User: How does this starting design, a 65-residue minibinder, sit on its target, a polyketide cyclase from Micrococcales?

Starting design: MPRFPKASYAEMRAFLRAQGADFFATEAEVRAFFRAHGATEEQIEELLREWRELRARREAEEARQ

Target: MIEVVRGTRLPADALWPVLSDVRAWGSWLPTVRSVTPVEPGRPEEVGASYVVLQPGLPRATWTVTEWVPGRTFTWESRSPGVRSTGTHELLPGPDGTGIRLGIAWAGPFAGAVRLLLGRRTRQYVTREAEALEATATGRLTR

This is the structural model for those sequences.
């Protein structure tokens, strides 16, 4: 399990529209080339799937397993021998919001995948939390 | 001594085809990964041949960008 928590003074209402618009991630996330819905007409909801391209990571199709507007979404990617889970949580507090991004692997290849990809994955998730805050800040100050 | 669960050759090939072109950066990584999960040396050489083909295809696709 890799997890990054970043505190921000921004409210969750400023962060969620940026975070949840997964189709636009390629325009502002340095770690994502593109996010393409498998079904373009389907809204972001449990069961919706997206092809995600990231530099230096395997191409993967992610399917939403949890979608709680304003708070959380989770998606899973299945490959032979390994299942990946990506978690994205906004934790409102008295002085702002905690941005919690995580990834976990399960299955016979999970240990080796974590060993080989763990450092890059932690770097990417850290940069993603930073970019989310920066992008949401920029939209407020336009 | 393996520290990871054994996997079938079919499972290894499926993993390789699904994401191996981007997951593995070097031949050494391919060898170490599949050896750790029970691949024979013959199987590893077959997986390496396929990995090289997958890498070449991916690189050709990226060059068109």
């Amino acid at each position: 399990m890799i997890e990054v928590v970043r505190g921000t003074r921004l409210p969750a209402d400023a962060l969620w529209p940026v975070l949840s618009d997964v189709r636009a991630w390629g325009s502002w996330l340095p770690t994502v080339r593109s996010v393409t819905p498998v079904e373009p007409g389907r809204p972001e909801e449990v069961g919706a799937s997206y092809v995600v391209l990231q530099p230096g990571l395997p191409r993967a199709t992610w399917t939403v397993t949890e979608w709680v507007p304003g708070r959380t979404f989770t998606w899973e990617s299945r490959s032979p021998g390994v299942r990946s889970t990506g978690t994205h949580e906004l934790l409102p507090g008295p002085d702002g919001t905690g941005i919690r991004l995580g990834i976990a692997w399960a299955g016979p290849f999970a240990g080796a995948v974590r060993l080989l990809l763990g450092r890059r994955t932690r770097q990417y998730v850290t940069r993603e939390a930073e970019a989310l805050e920066a992008t949401a800040t920029g939209r407020l100050t336009r | 001594m393996p520290r990871f669960p054994k996997a079938s050759y079919a499972e290894m090939r499926a993993f390789l085809r699904a994401q191996g072109a981007d997951f593995f950066a070097t031949e050494a990584e391919v060898r170490a990964f599949f050896r750790a999960h029970g691949a024979t040396e013959e199987q590893i050489e077959e997986l390496l041949r396929e990995w090289r083909e997958l890498r070449a295809r991916r690189e050709a696709e990226e060059a068109r960008q």

Expert: It covers a mostly nonpolar patch. Binder F4, P5 and A7 lie along the target loop and helix running from P108 to L115. The binder's first helix and following loop reach target P58, P80 and V113, while its second helix meets target F109 and A112. Every structure and binding effect described here is computed, not measured.

User: With that as the baseline, what does A to I at position 14 do?

Expert: Binder A14, in the first helix, rests on target P80. The replacement is predicted to diminish binding and is dropped. No reliable pose emerges, though a branched side chain may fit poorly against the proline.

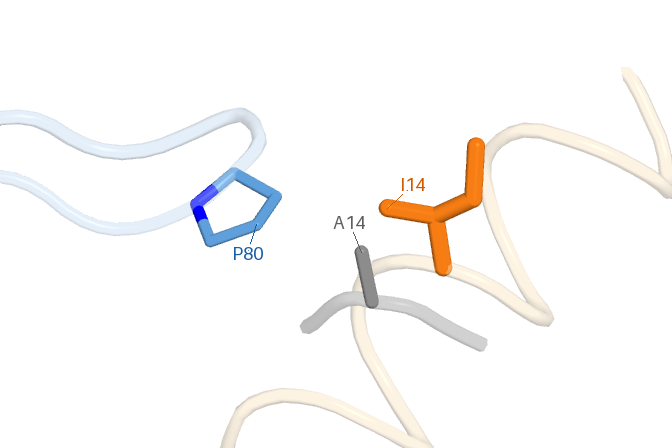
A to I at position 14 beside target P80, with the old side chain gray, the new one orange and the target blue. Here and below, any dashes link polar atoms that lie close in one sampled model; the description keeps to bonds found in a majority of the models.

User: And that replacement together with P to L at position 5?

Expert: Binder P5, in the opening loop, touches target P108, and A14 meets target P80. This mutant is predicted to be severely damaging, and its placement is uncertain. Losing proline might loosen the loop.

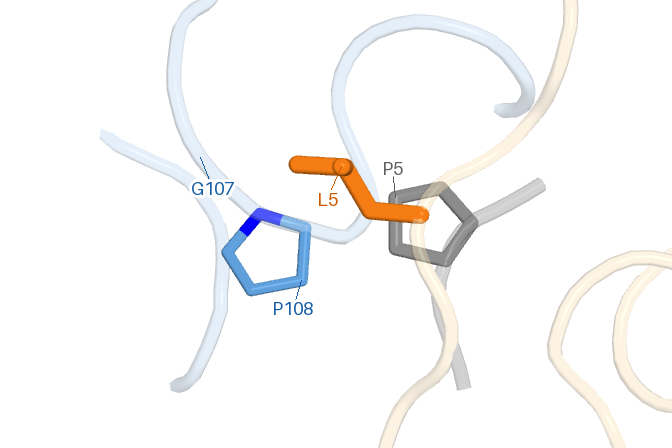
P to L at position 5, near target G107 and P108.

User: What about Q to M at position 19?

Expert: Binder Q19, in the first helix, contacts target P58. The replacement is predicted to boost binding and enters the baseline. Methionine keeps that contact and adds target S79, so a flexible, nonpolar chain may suit this spot better than an amide.

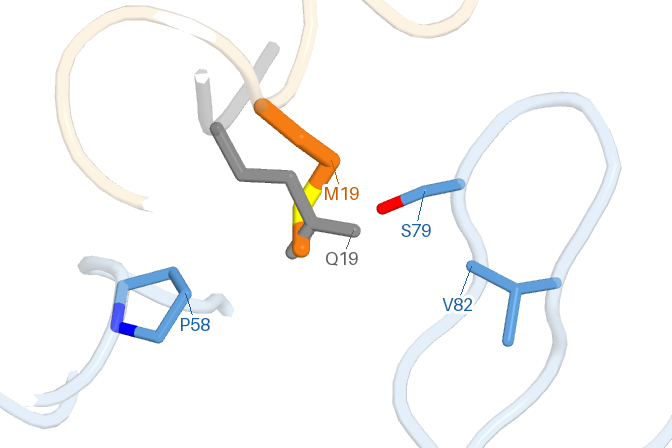
Q to M at position 19, with target P58, S79 and V82.

User: E to N at position 29, with F to V at position 33?

Expert: Both lie in the binder's second helix, where E29 has no steady contact and F33 touches target F109, A112 and L116. The pair is predicted to be highly advantageous and becomes the baseline. N29 reaches target L116, and V33 keeps only A112. Binder M19 and D22 ease off target P58, and M19 also leaves S79. Less bulk may let the helix settle differently, but neither replacement can be credited alone.

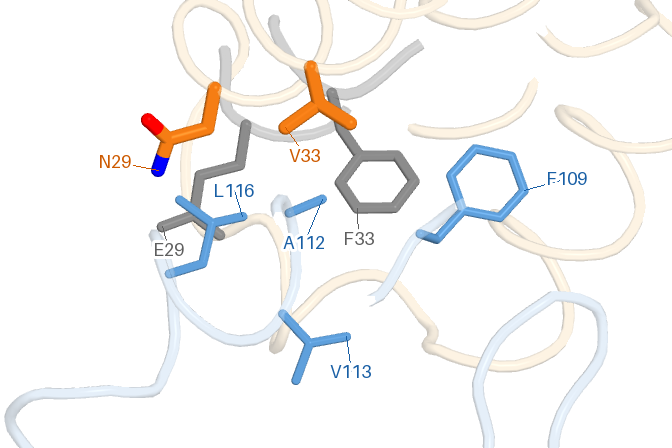
F to V at position 33 and E to N at position 29, with target F109, A112, V113 and L116.

User: What follows from V to G at position 33?

Expert: Binder V33 leans on target A112. Glycine is predicted to diminish binding sharply, leaving no dependable pose. It offers no side chain for packing and probably destabilizes the helix.

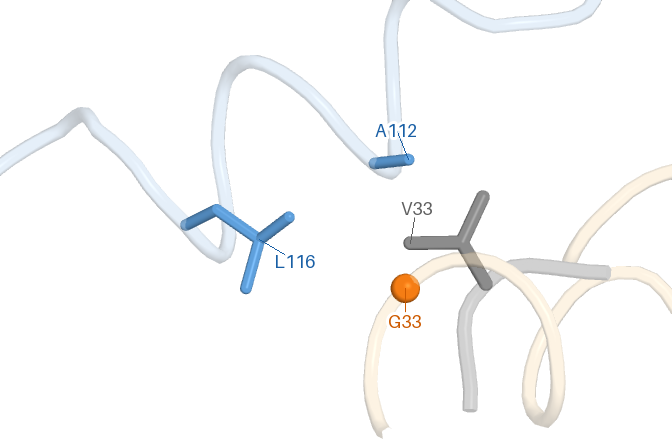
V to G at position 33, beside target A112 and L116.

User: Y to F at position 9?

Expert: Binder Y9, in the first helix, has no lasting target contact. The replacement is predicted to be tolerated, and the baseline stays. F9 makes no steady contact either, suggesting the hydroxyl matters little, although binder F15 gains target A112.

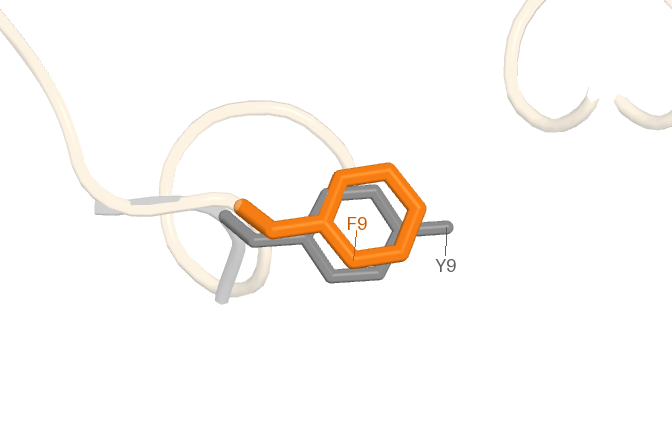
Y to F at position 9, with no target residue close enough to draw.

User: How does F to L at position 4 fare?

Expert: Binder F4, in the opening loop, covers target G111 and A112. Leucine is predicted to be damaging. It retains only G111, even as binder E11 and M12 gain target F109. A broad ring probably covers these small helix residues better.

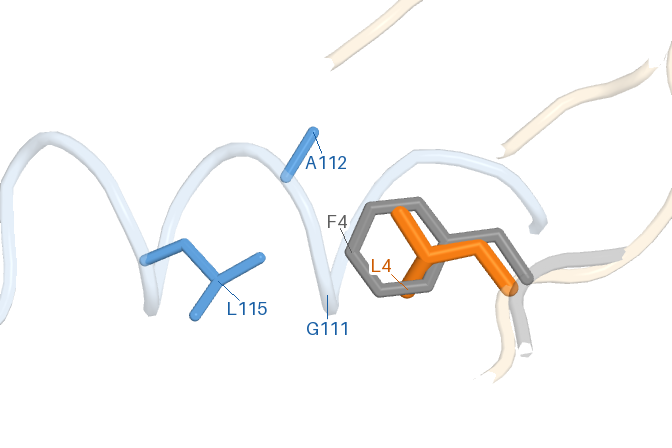
F to L at position 4, with target G111, A112 and L115.

User: F to I at position 15, plus M to E at position 19?

Expert: In the first helix, binder F15 presses against target F109 and V113, while M19 now just grazes target P58, V82 and V113. The mutant is predicted to diminish binding greatly and cannot be placed reliably. Losing the ring or putting charge near nonpolar residues could each contribute.

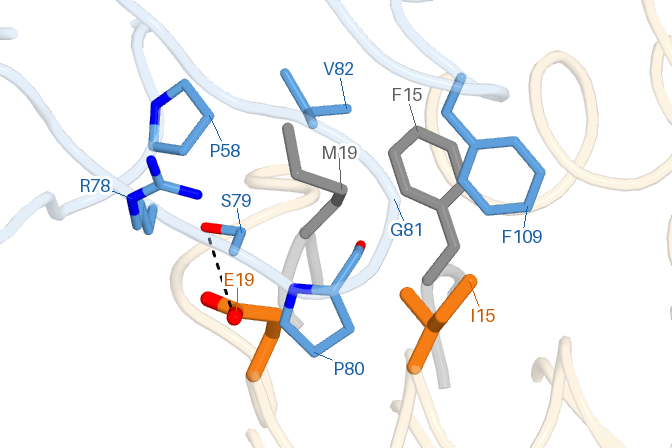
F to I at position 15 and M to E at position 19, with target residues including P58, V82 and F109.

User: And A to M at position 14?

Expert: Binder A14 still rests on target P80. Methionine is predicted to be damaging. It keeps that contact, and binder M12 gains target F109, so the contacts don't explain the loss.

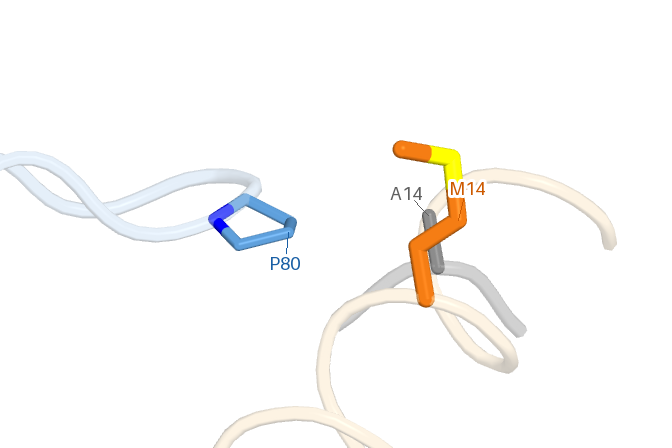
A to M at position 14, beside target P80.

User: What about F to M at position 15 with M to T at position 19?

Expert: Binder F15 spans target F109 and V113, and M19 brushes target P58, V82 and V113. Together the replacements are predicted to be very damaging. M15 keeps only F109 and T19 has no steady partner, though binder M12 gains F109. Thinner nonpolar coverage around target V113 may be responsible.

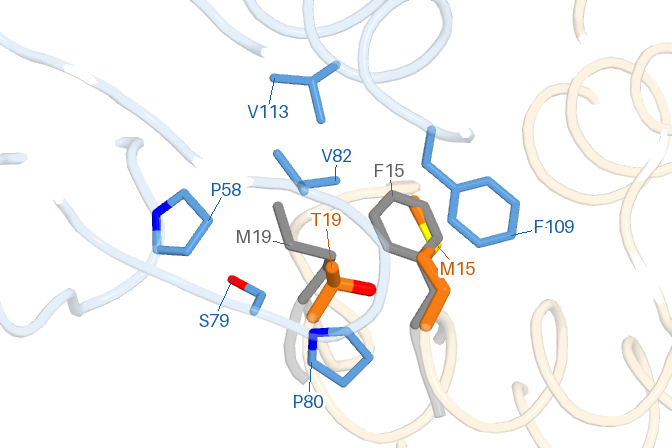
F to M at position 15 and M to T at position 19, with target residues including P58, F109 and V113.

User: H to Y at position 37?

Expert: Binder H37, in the second helix, touches target F109. Tyrosine is predicted to diminish binding. Yet it contacts target P108, F109 and A112 and hydrogen-bonds to the backbone of P108 and A112, while binder E11, M12 and F15 also gain contacts. These gains leave the outcome unexplained.

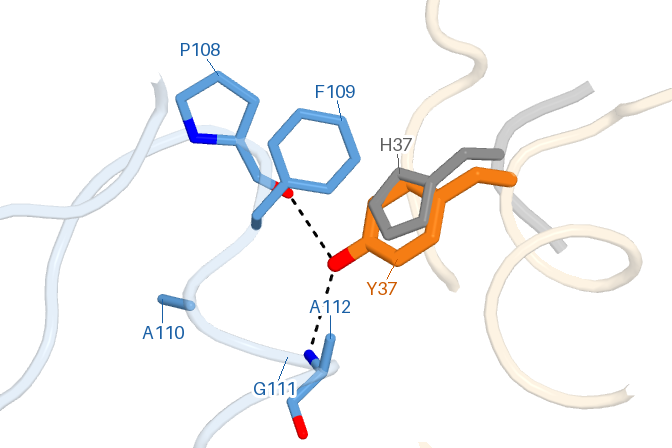
H to Y at position 37, with target P108 through A112.

User: M to E at position 19, combined with F to Y at position 23?

Expert: Binder M19 skims target P58, V82 and V113, and F23, in the loop after the first helix, contacts target V113, L116 and L117. This mutant is predicted to diminish binding markedly. E19 meets target S79, Y23 trades L116 for P58, and binder D22 and F24 gain target P58 and L116, respectively. Both replacements add polar groups, which may be costly to shield from water here.

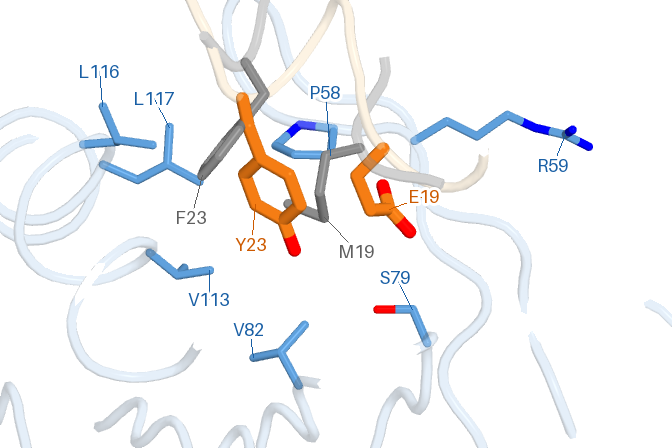
F to Y at position 23 and M to E at position 19, with target residues including P58, S79, V113 and L117.

User: What does F to W at position 4 do?

Expert: Binder F4 lies over target G111 and A112. Tryptophan is predicted to be tolerated, without displacing the baseline. It keeps both contacts and adds target L115, while binder F15 gains A112. Either aromatic side chain seems sufficient.

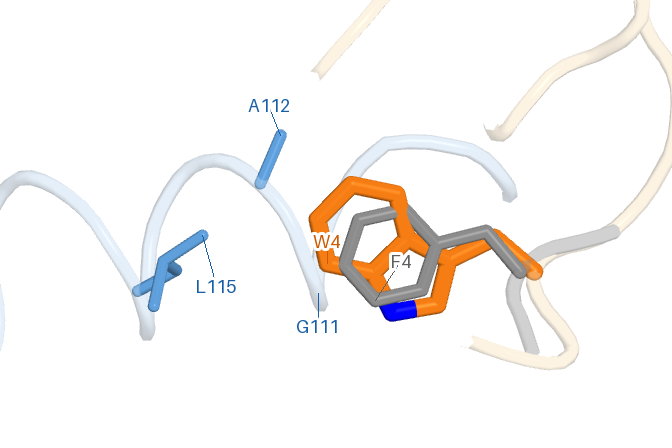
F to W at position 4, with target G111, A112 and L115.

User: A to I at position 14, with F to M at position 15?

Expert: Binder A14 touches target P80, and F15 touches target F109 and V113. The pair is predicted to be damaging. I14 keeps P80 and binder M19 gains target V82, but M15 misses V113. That gap, or bulk at position 14, could be the cause.

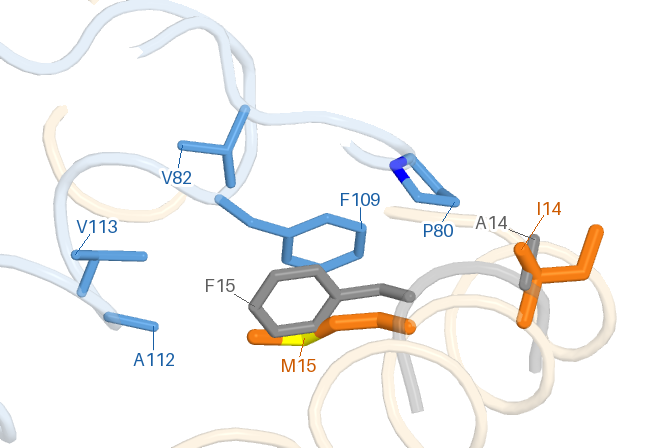
F to M at position 15 and A to I at position 14, with target residues including P80, F109 and V113.

User: M to K at position 12, plus V to F at position 33?

Expert: Binder M12, in the first helix, lightly brushes target F109, and V33 meets target A112. These replacements are predicted to diminish binding steeply, with no trustworthy pose. Charge beside the target's ring or renewed bulk in the second helix might be to blame.

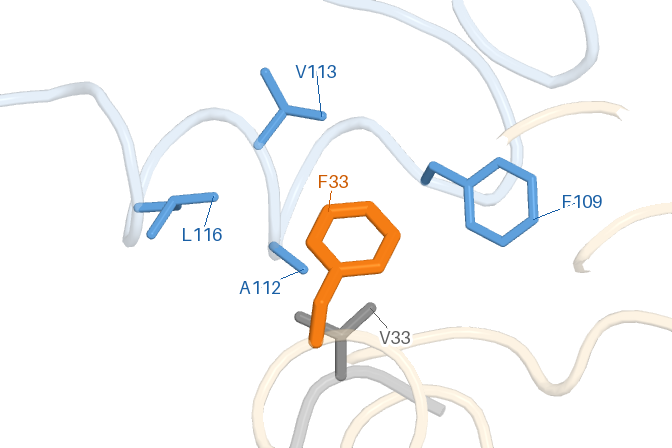
V to F at position 33, with target F109, A112, V113 and L116.

User: How about F to W at position 15?

Expert: Binder F15 bridges target F109 and V113. Tryptophan is predicted to diminish binding. It touches target V82, F109 and A112 but loses V113. Binder E11 and M12 gain F109, while V33 loses A112. The larger ring may disturb the neighboring fit.

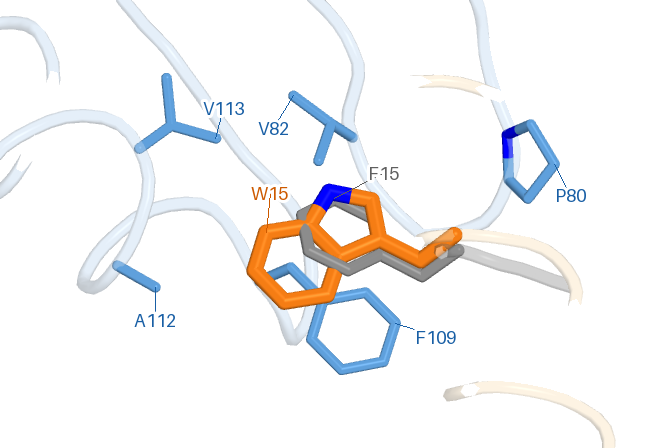
F to W at position 15, with target P80, V82, F109, A112 and V113.

User: A to V at position 18?

Expert: Binder A18, one helical turn from A14, also rests on target P80. Valine is predicted to be damaging. That contact persists and binder M12 gains target F109, so the contacts offer no clear cause. Space beside the proline may be tight.

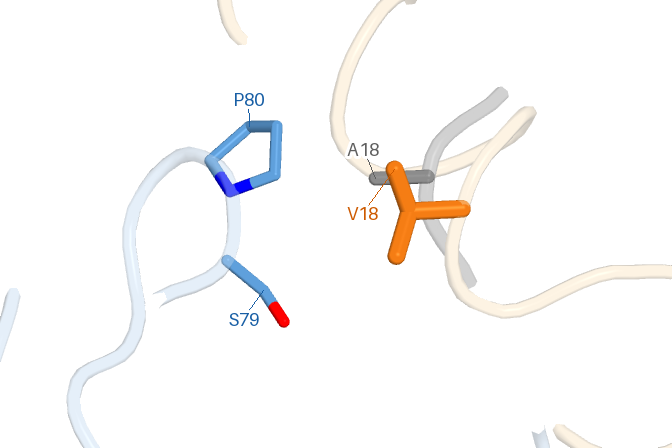
A to V at position 18, beside target S79 and P80.

User: And F to T at position 23?

Expert: Binder F23 lies against target V113, L116 and L117. Threonine is predicted to boost binding and joins the baseline. It keeps both leucines, while binder E11 and M12 gain target F109, F15 gains A112 and V33 loses A112. A smaller loop residue may let the first helix sit closer.

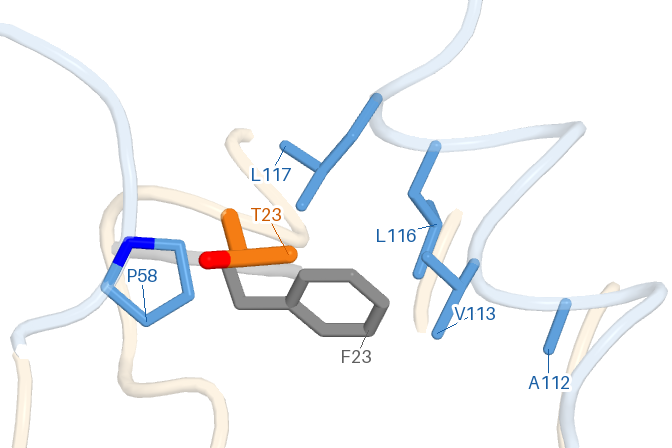
F to T at position 23, with target P58, A112, V113, L116 and L117.

User: Which design comes out best overall?

Expert: It is this latest baseline: MPRFPKASYAEMRAFLRAMGADTFATEANVRAVFRAHGATEEQIEELLREWRELRARREAEEARQ

It carries Q to M at position 19, F to T at position 23, E to N at position 29 and F to V at position 33. Together these are predicted to boost binding greatly over the start, with a confidently modelled interface.

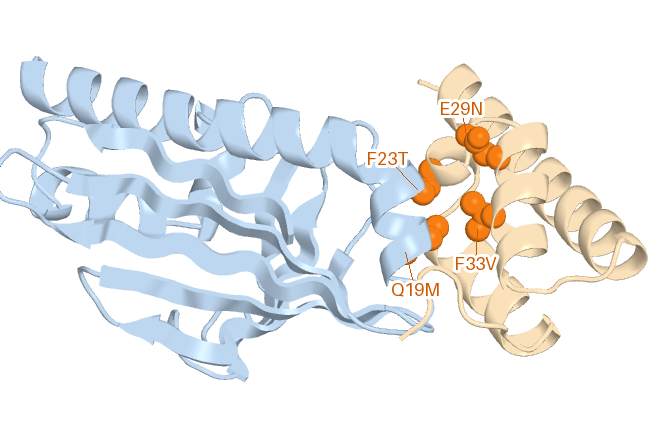
The whole final complex, target pale blue and binder pale orange, with side chains that differ from the start as orange spheres.

User: What does this target want from a binder?

Expert: The predictions favor closely fitted, mostly nonpolar coverage. At binder position 15 they favor phenylalanine, which spans target F109, A112 and V113, with binder A7, E11, M12 and H37 also surrounding F109. Position 4 suits an aromatic ring over target G111 and A112, positions 14 and 18 suit alanine against target P80, and position 19 suits methionine near target P58. Around target L116, modest side chains are favored alongside binder F24: T23, and N29 with V33, a pair whose benefit is only seen jointly.

The predictions argue against extra bulk at positions 14, 15, 18 and 37, leucine at 4 and glycine at 33. Charge at 12 or 19 also looks unfavorable, though it appears only alongside other replacements. Added contacts alone do not ensure better predicted binding.